# Nanobody variants against a mycobacterial DUF1416 protein

The starting design is a nanobody that lays its three CDR loops across the strands and neighbouring loops of a DUF1416 domain-containing protein from Mycobacteriaceae.

Target sequence: MPASVDLEKETVVTGRVVDHDGQAVGGAFVRLLDSSGEFTAEVVASATGEFRFFAAPGSWTLRALSKAGNGDAVVSPSGAGIHEVDIKIG

Starting nanobody: QLQLVESGGGLVQAGGSMRLSCAASGSISNNIMGWHRQAPGKQRELVAAIGLTGTIYDDSVKGRFTISRDNTKNTVYLQMNSLKVEDTAVYYCARWEDTARAPDPYWGQGTQVTVSS

In silico complex, binder last:
């Protein structure tokens, strides 16, 4: 079944990897770490820095690794829907 | 404690090839692994990294270098082709931890690569 996002049920964490000037950083590894800091999932951000995870409500850490540096961000989705957070690297 | 041991460095003529290996003393299957290099008087820079879902390369090496891994041997490789004098550096194997508590990578001791013209 092709995936479609049911925003009444799915919790989506999305955003962009950006540098300190706000410019998109493409091709970064982005890792989803749970509340204990343990690895859950990994994606490679798009050429425009975009990433997306399906993640249960709770506290998550996003960690980006790129050739321009590393960064992290915390996101705490409380329920279904889209939760946007950018990861600033550098 | 985890140990990362690089090998395969040495002297090579420009246009030549060289393969670096990084043997880890423990499992690396869930880690982002990478190669960095540091030329004299310069900061250490990322050359290539390999994760679960893909690879990334610095633009200066794209198309010439290939990172790969063998998780059954706990080993990471860097195949370097079409070498240039500017590739001369100490090459370090790196392992990024899977947890938020350890943001800096664990480094190997490094292996010298010298490219002569």

Binder Ile32, Ala49 and Ile56 gather around target Phe29, while Ile32 and Trp96 cover target Leu65. Binder Leu52 rests on target Phe39 and, with Thr53, hydrogen-bonds to target Glu42. Salt bridges join binder Asp98 to target Arg31 and binder Asp59 to target Lys67.

Numbering is sequential along each chain and follows no antibody scheme. All structures are modelled, and every statement about binding is a prediction drawn from them, with nothing measured.

## 1. I32P/P105E

Binder Ile32 in CDR1 touches target Phe29, Arg31 and Leu65, while Pro105 in CDR3 has no lasting partner. With both mutated, predicted affinity rises, and the pair is carried forward. Pro32 keeps the same contacts, Glu105 grazes target Asn70, and binder Asp98 gains contacts with target Leu33 and Arg63. Proline may steady CDR1, but this variant cannot separate the mutations.

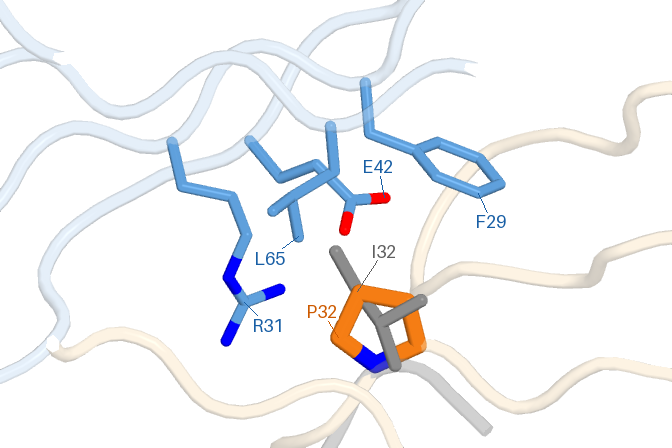
I32P, with the old side chain gray, the new one orange, and target Phe29, Arg31, Glu42 and Leu65 blue. Each close-up shows one of several predicted models, with close polar atoms joined by dashes; some don't hold up in repeat predictions, and the text doesn't count them.

## 2. L52R

In CDR2, Leu52 lies against target Phe39 and bonds through its backbone to target Glu42. The arginine variant is a poorer predicted binder and is set aside. Both contacts survive, so the cost may come from placing positive charge near target Arg31.

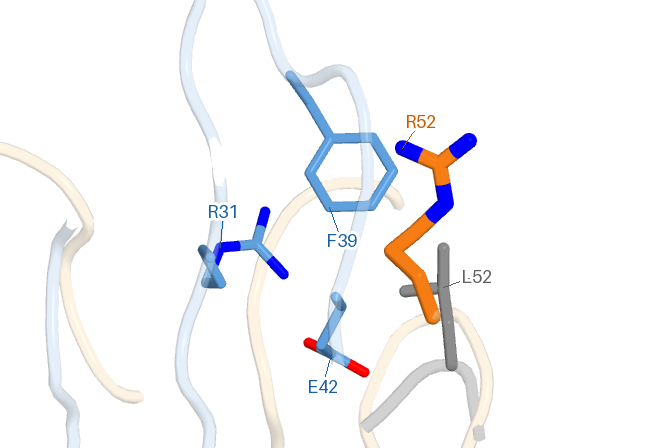
L52R beside target Arg31, Phe39 and Glu42.

## 3. N31E/W96V

Binder Asn31 in CDR1 brushes target Arg31, and Trp96 in CDR3 covers target Phe29 and Leu65. Predicted affinity falls sharply, and both mutations are dropped. No reliable pose emerges. Valine may be too small for this hydrophobic patch, though the glutamate could also be responsible.

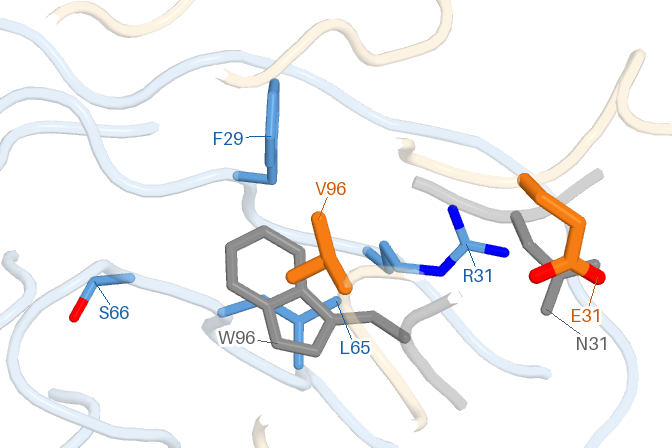
W96V and N31E with target Phe29, Arg31, Leu65 and Ser66.

## 4. D104Q

Asp104 in CDR3 forms a salt bridge with target Arg63. Neutral glutamine gives a better predicted binder, which becomes the best design so far. Gln104 has no persistent contact, but binder Leu52, Gly54 and Ile56 gain contacts with target Arg31, Glu42 and Val44, respectively, as some others disappear. The benefit may be indirect, through a reseating of CDR2.

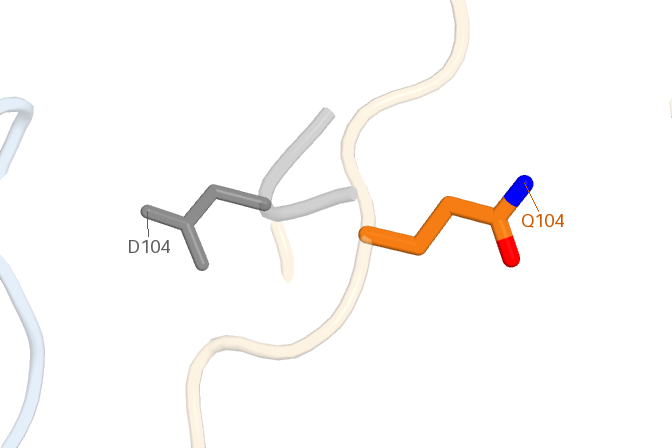
D104Q, with the old binder laid onto the new pose and no target residue close enough to draw.

## 5. T55S/W96L

Thr55 in CDR2 skims target Phe29 and Val44, while binder Trp96 now meets target Phe29, Ser66 and Lys67. Predicted affinity falls, so neither mutation stays. In a shifted pose, Ser55 only brushes Phe29, and Leu96 contacts target Phe29 and Leu65, with a backbone bond to target Asn70. Losing the broad tryptophan ring is a plausible cause, though it is not isolated.

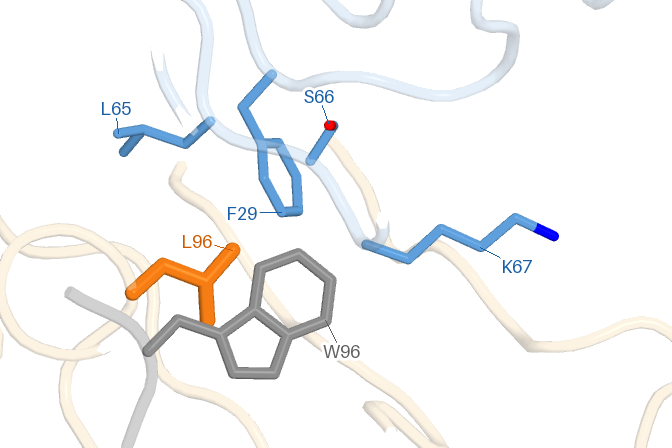
W96L among target Phe29, Leu65, Ser66 and Lys67.

## 6. N30L

The backbone of Asn30 in CDR1 hydrogen-bonds to target Arg31. Leucine makes a poorer predicted binder and is not kept. It retains that bond and reaches target Phe39, but the pose moves and binder Gly54 loses its bond to target Glu42. The rearrangement may cost more than the added packing returns.

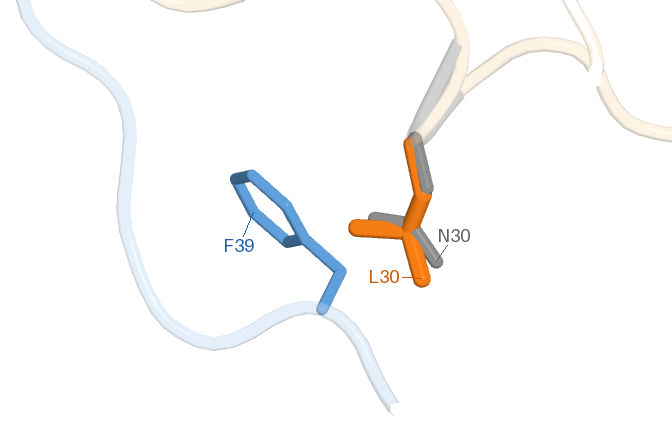
N30L near target Phe39, with the old binder laid onto the new pose.

## 7. L52N/T53H

Binder Leu52 sits against target Arg31 and Phe39, and both it and Thr53 hydrogen-bond to target Glu42. Predicted affinity is essentially unchanged, so the best design so far stands. Both new residues touch Phe39 and keep their backbone bonds to Glu42, which may explain why different side chains are tolerated.

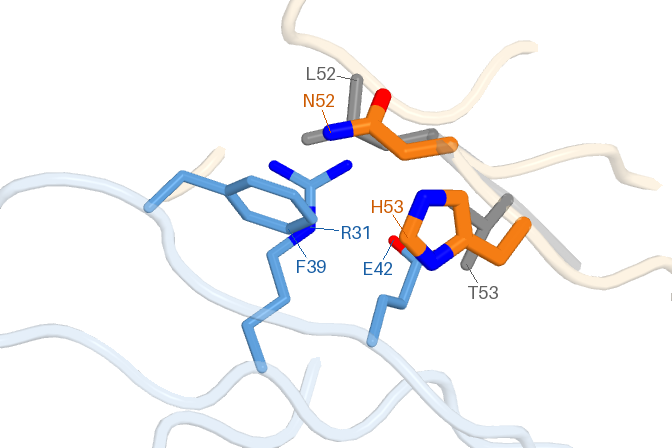
L52N and T53H with target Arg31, Phe39 and Glu42.

## 8. D98N

Asp98 in CDR3 bonds through its backbone to target Arg63. With asparagine, predicted affinity falls steeply, and aspartate stays. The bond persists, although binder Ala100 loses contact with target Gly71. Because the side chains are similar in shape, charge is the likely difference: Asp98 pairs with target Arg31 in several other models.

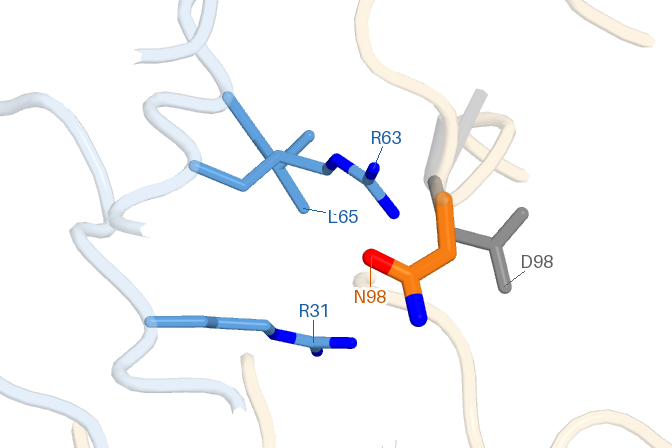
D98N beside target Arg31, Arg63 and Leu65.

## 9. P32I

Binder Pro32, resting on target Phe29 and Leu65, reverts to isoleucine. This is a poorer predicted binder, so proline remains. Ile32 keeps both contacts and adds target Arg31, but the pose shifts and CDR2 rearranges its bonds to target Glu42. Proline therefore seems useful in itself, perhaps by restricting the loop's shape.

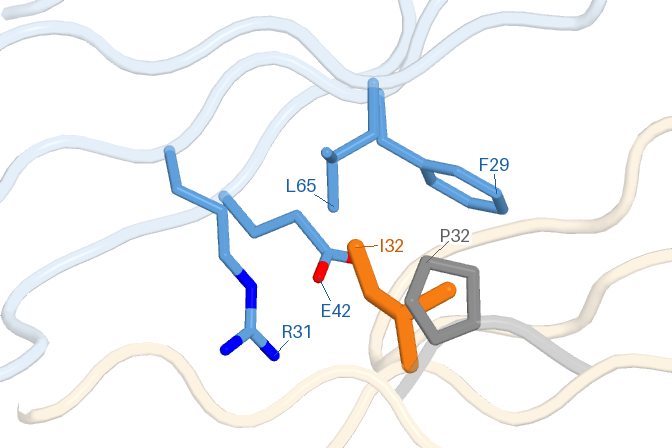
P32I with target Phe29, Arg31, Glu42 and Leu65.

## 10. R101Y

Arg101 in CDR3 makes only glancing contact with target Asn70. Predicted affinity falls with tyrosine, which is discarded. Tyr101 gains a backbone bond to Asn70, while binder Gly54 and Ala100 lose their contacts with target Glu42 and Gly71, respectively. Those losses may outweigh the gain.

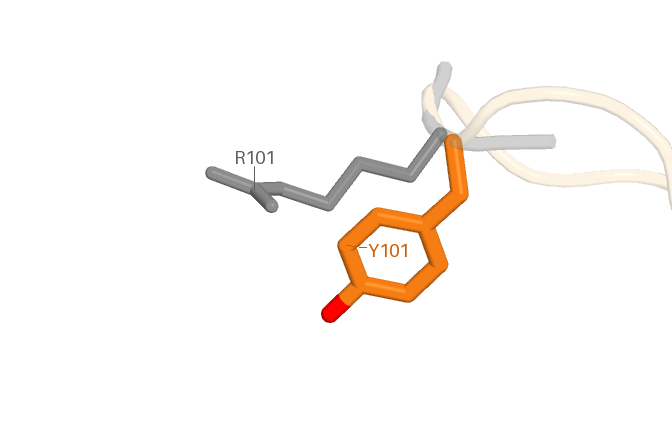
R101Y, with no target residue close enough to draw.

## 11. I56K

In CDR2, Ile56 nestles against target Gly27, Phe29 and Val44. The lysine variant is a poorer predicted binder and goes no further. Lys56 hydrogen-bonds to the Gly27 backbone but gives up the packing, and binder Leu46 leaves target Lys67. This largely nonpolar patch probably suits a hydrophobic side chain better.

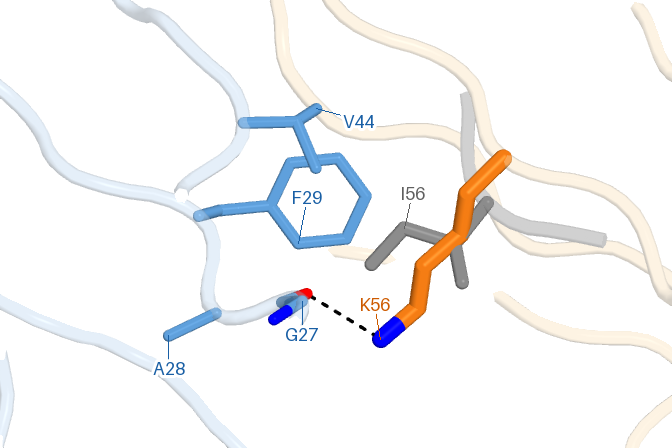
I56K near target Gly27, Ala28, Phe29 and Val44.

## 12. G51A

Gly51 in CDR2 lies just within reach of target Phe29 and Glu42. When it gains a methyl group, predicted affinity falls, so glycine is retained. Ala51 presses on Phe29 in a shifted pose, while binder Pro32 and Ala49 lose that ring. There may be little room for a side chain here.

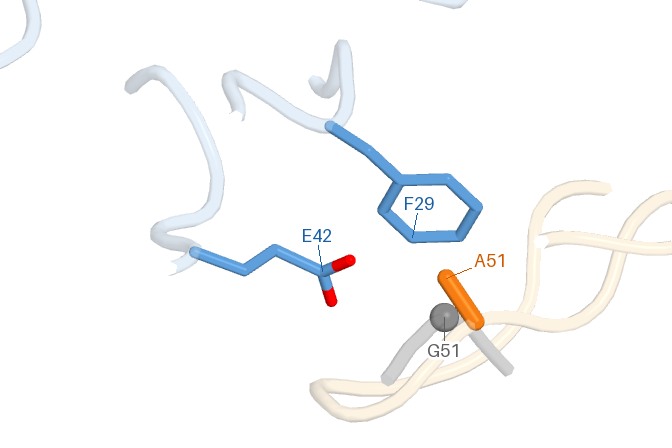
G51A beside target Phe29 and Glu42.

## 13. P103L

Pro103 in CDR3 has no consistent contact with the target. Predicted affinity rises with leucine, making this the best design so far. Leu103 lightly touches target Arg31, Arg63, Ala64, Leu65 and Asn70. The pose shifts, bringing binder Asn30 onto target Phe39 and Pro32 onto target Arg31, at the expense of some CDR2 bonds. Leucine may fill a shallow space, or removing proline may relax the loop.

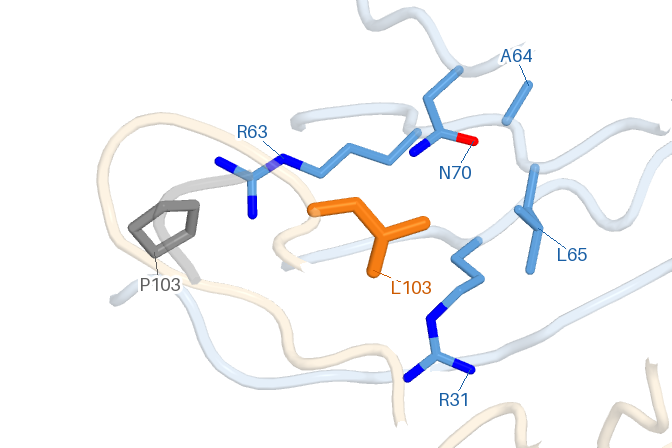
P103L with target Arg31, Arg63, Ala64, Leu65 and Asn70, the old binder laid onto the new pose.

## 14. D98L

Binder Asp98 now forms salt bridges with target Arg31 and Arg63 and touches target Leu33. Leucine yields a far poorer predicted binder and is rejected. The complex cannot be placed with confidence. As with asparagine, the likely problem is losing the negative charge between the arginines.

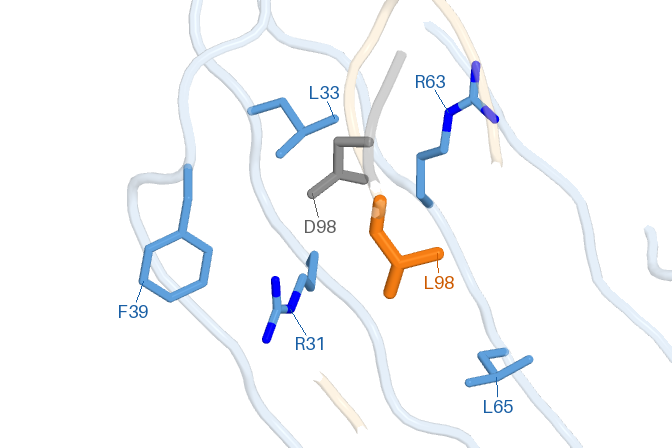
D98L among target Arg31, Leu33, Phe39, Arg63 and Leu65.

## 15. L52K/L103F

Binder Leu52 contacts target Phe39 and Glu42, while Leu103 skims the surface around target Leu65. Predicted affinity falls, and both leucines stay. Lys52 preserves the old contacts, and Phe103 sits more firmly against target Arg31, Arg63, Leu65 and Asn70. These contacts do not explain the decline, although positive charge at position 52 echoes L52R.

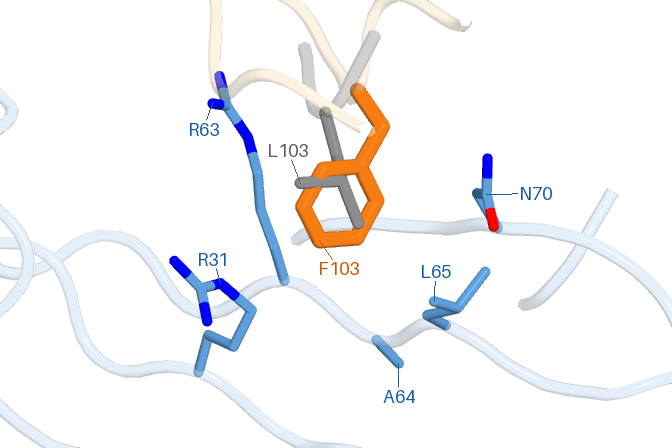
L103F with target Arg31, Arg63, Ala64, Leu65 and Asn70.

## 16. T53N

Thr53 in CDR2 now only grazes target Glu42 and Val44. The asparagine variant is a comparable predicted binder and is not adopted. Asn53 hydrogen-bonds to the Glu42 backbone, perhaps merely replacing a bond to water.

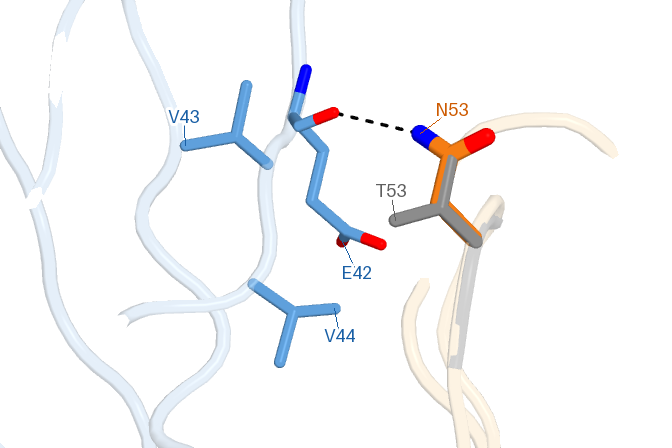
T53N near target Glu42, Val43 and Val44.

## 17. L52R/A102W

Binder Leu52 meets target Phe39 and Glu42, and the backbone of Ala102 in CDR3 bonds to target Arg63. Predicted affinity falls a long way, and the pair is dropped. All these contacts remain. Arginine is already unfavorable alone in an earlier design, and bulky tryptophan may add strain in CDR3.

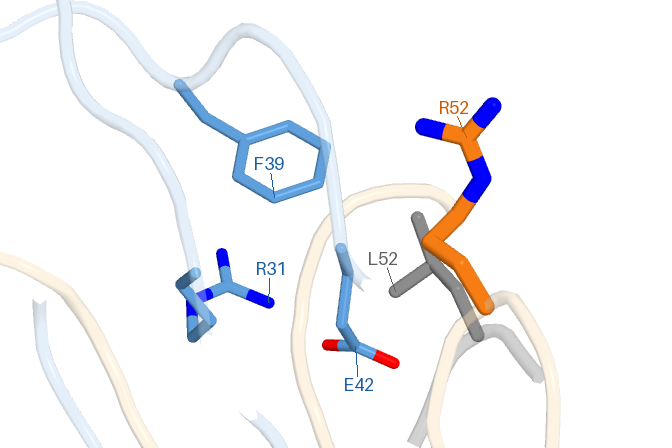
L52R alongside target Arg31, Phe39 and Glu42.

## 18. L52P/I56L

Binder Leu52 touches target Phe39 and bonds to target Glu42, while Ile56 lies against target Phe29 and Lys67. The result is a much poorer predicted binder, and neither mutation is kept. Pro52 still packs but loses the backbone bond, consistent with proline lacking an amide hydrogen. Leu56 keeps Phe29 and trades Lys67 for target Ser66. Either change could contribute.

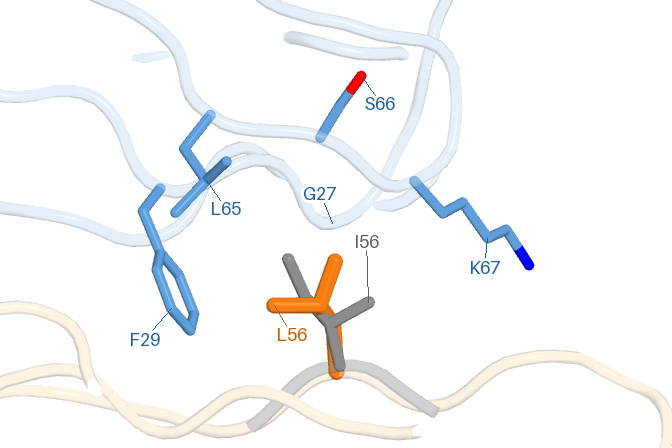
I56L with target Gly27, Phe29, Leu65, Ser66 and Lys67.

## The final design and what the target wants

The best design overall is variant 13, carrying I32P/P103L/D104Q/P105E. It is a far better predicted binder than the start, and its interface is modelled with moderate confidence.

Final nanobody: QLQLVESGGGLVQAGGSMRLSCAASGSISNNPMGWHRQAPGKQRELVAAIGLTGTIYDDSVKGRFTISRDNTKNTVYLQMNSLKVEDTAVYYCARWEDTARALQEYWGQGTQVTVSS

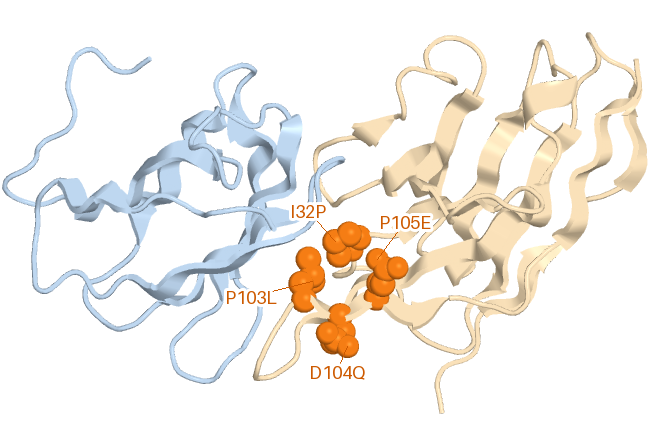
The final complex, with the target pale blue, the binder pale orange and side chains that differ from the start as orange spheres.

The predictions most clearly favor a negative charge at binder position 98, where aspartate pairs with target Arg31 and Arg63. The backbones of binder Thr99, Ala100 and Ala102 also hold Arg63. Nearby, the binder fares better with Leu103 than proline and with Gln104 than aspartate, despite little direct contact.

Around target Phe29 and Leu65, the models favor nonpolar cover from binder Pro32, Ile56 and probably Trp96, with Gly51 leaving room. At target Phe39 and Glu42, they favor an uncharged binder residue 52 whose backbone can donate a hydrogen bond, while position 53 tolerates other polar side chains.

The predictions argue against neutralizing binder Asp98, placing positive charge at 52 or 56, enlarging Gly51, or introducing Leu30 or Tyr101. Shrinking Trp96 and introducing Pro52 or Trp102 also look unfavorable, though that evidence comes only from paired mutations.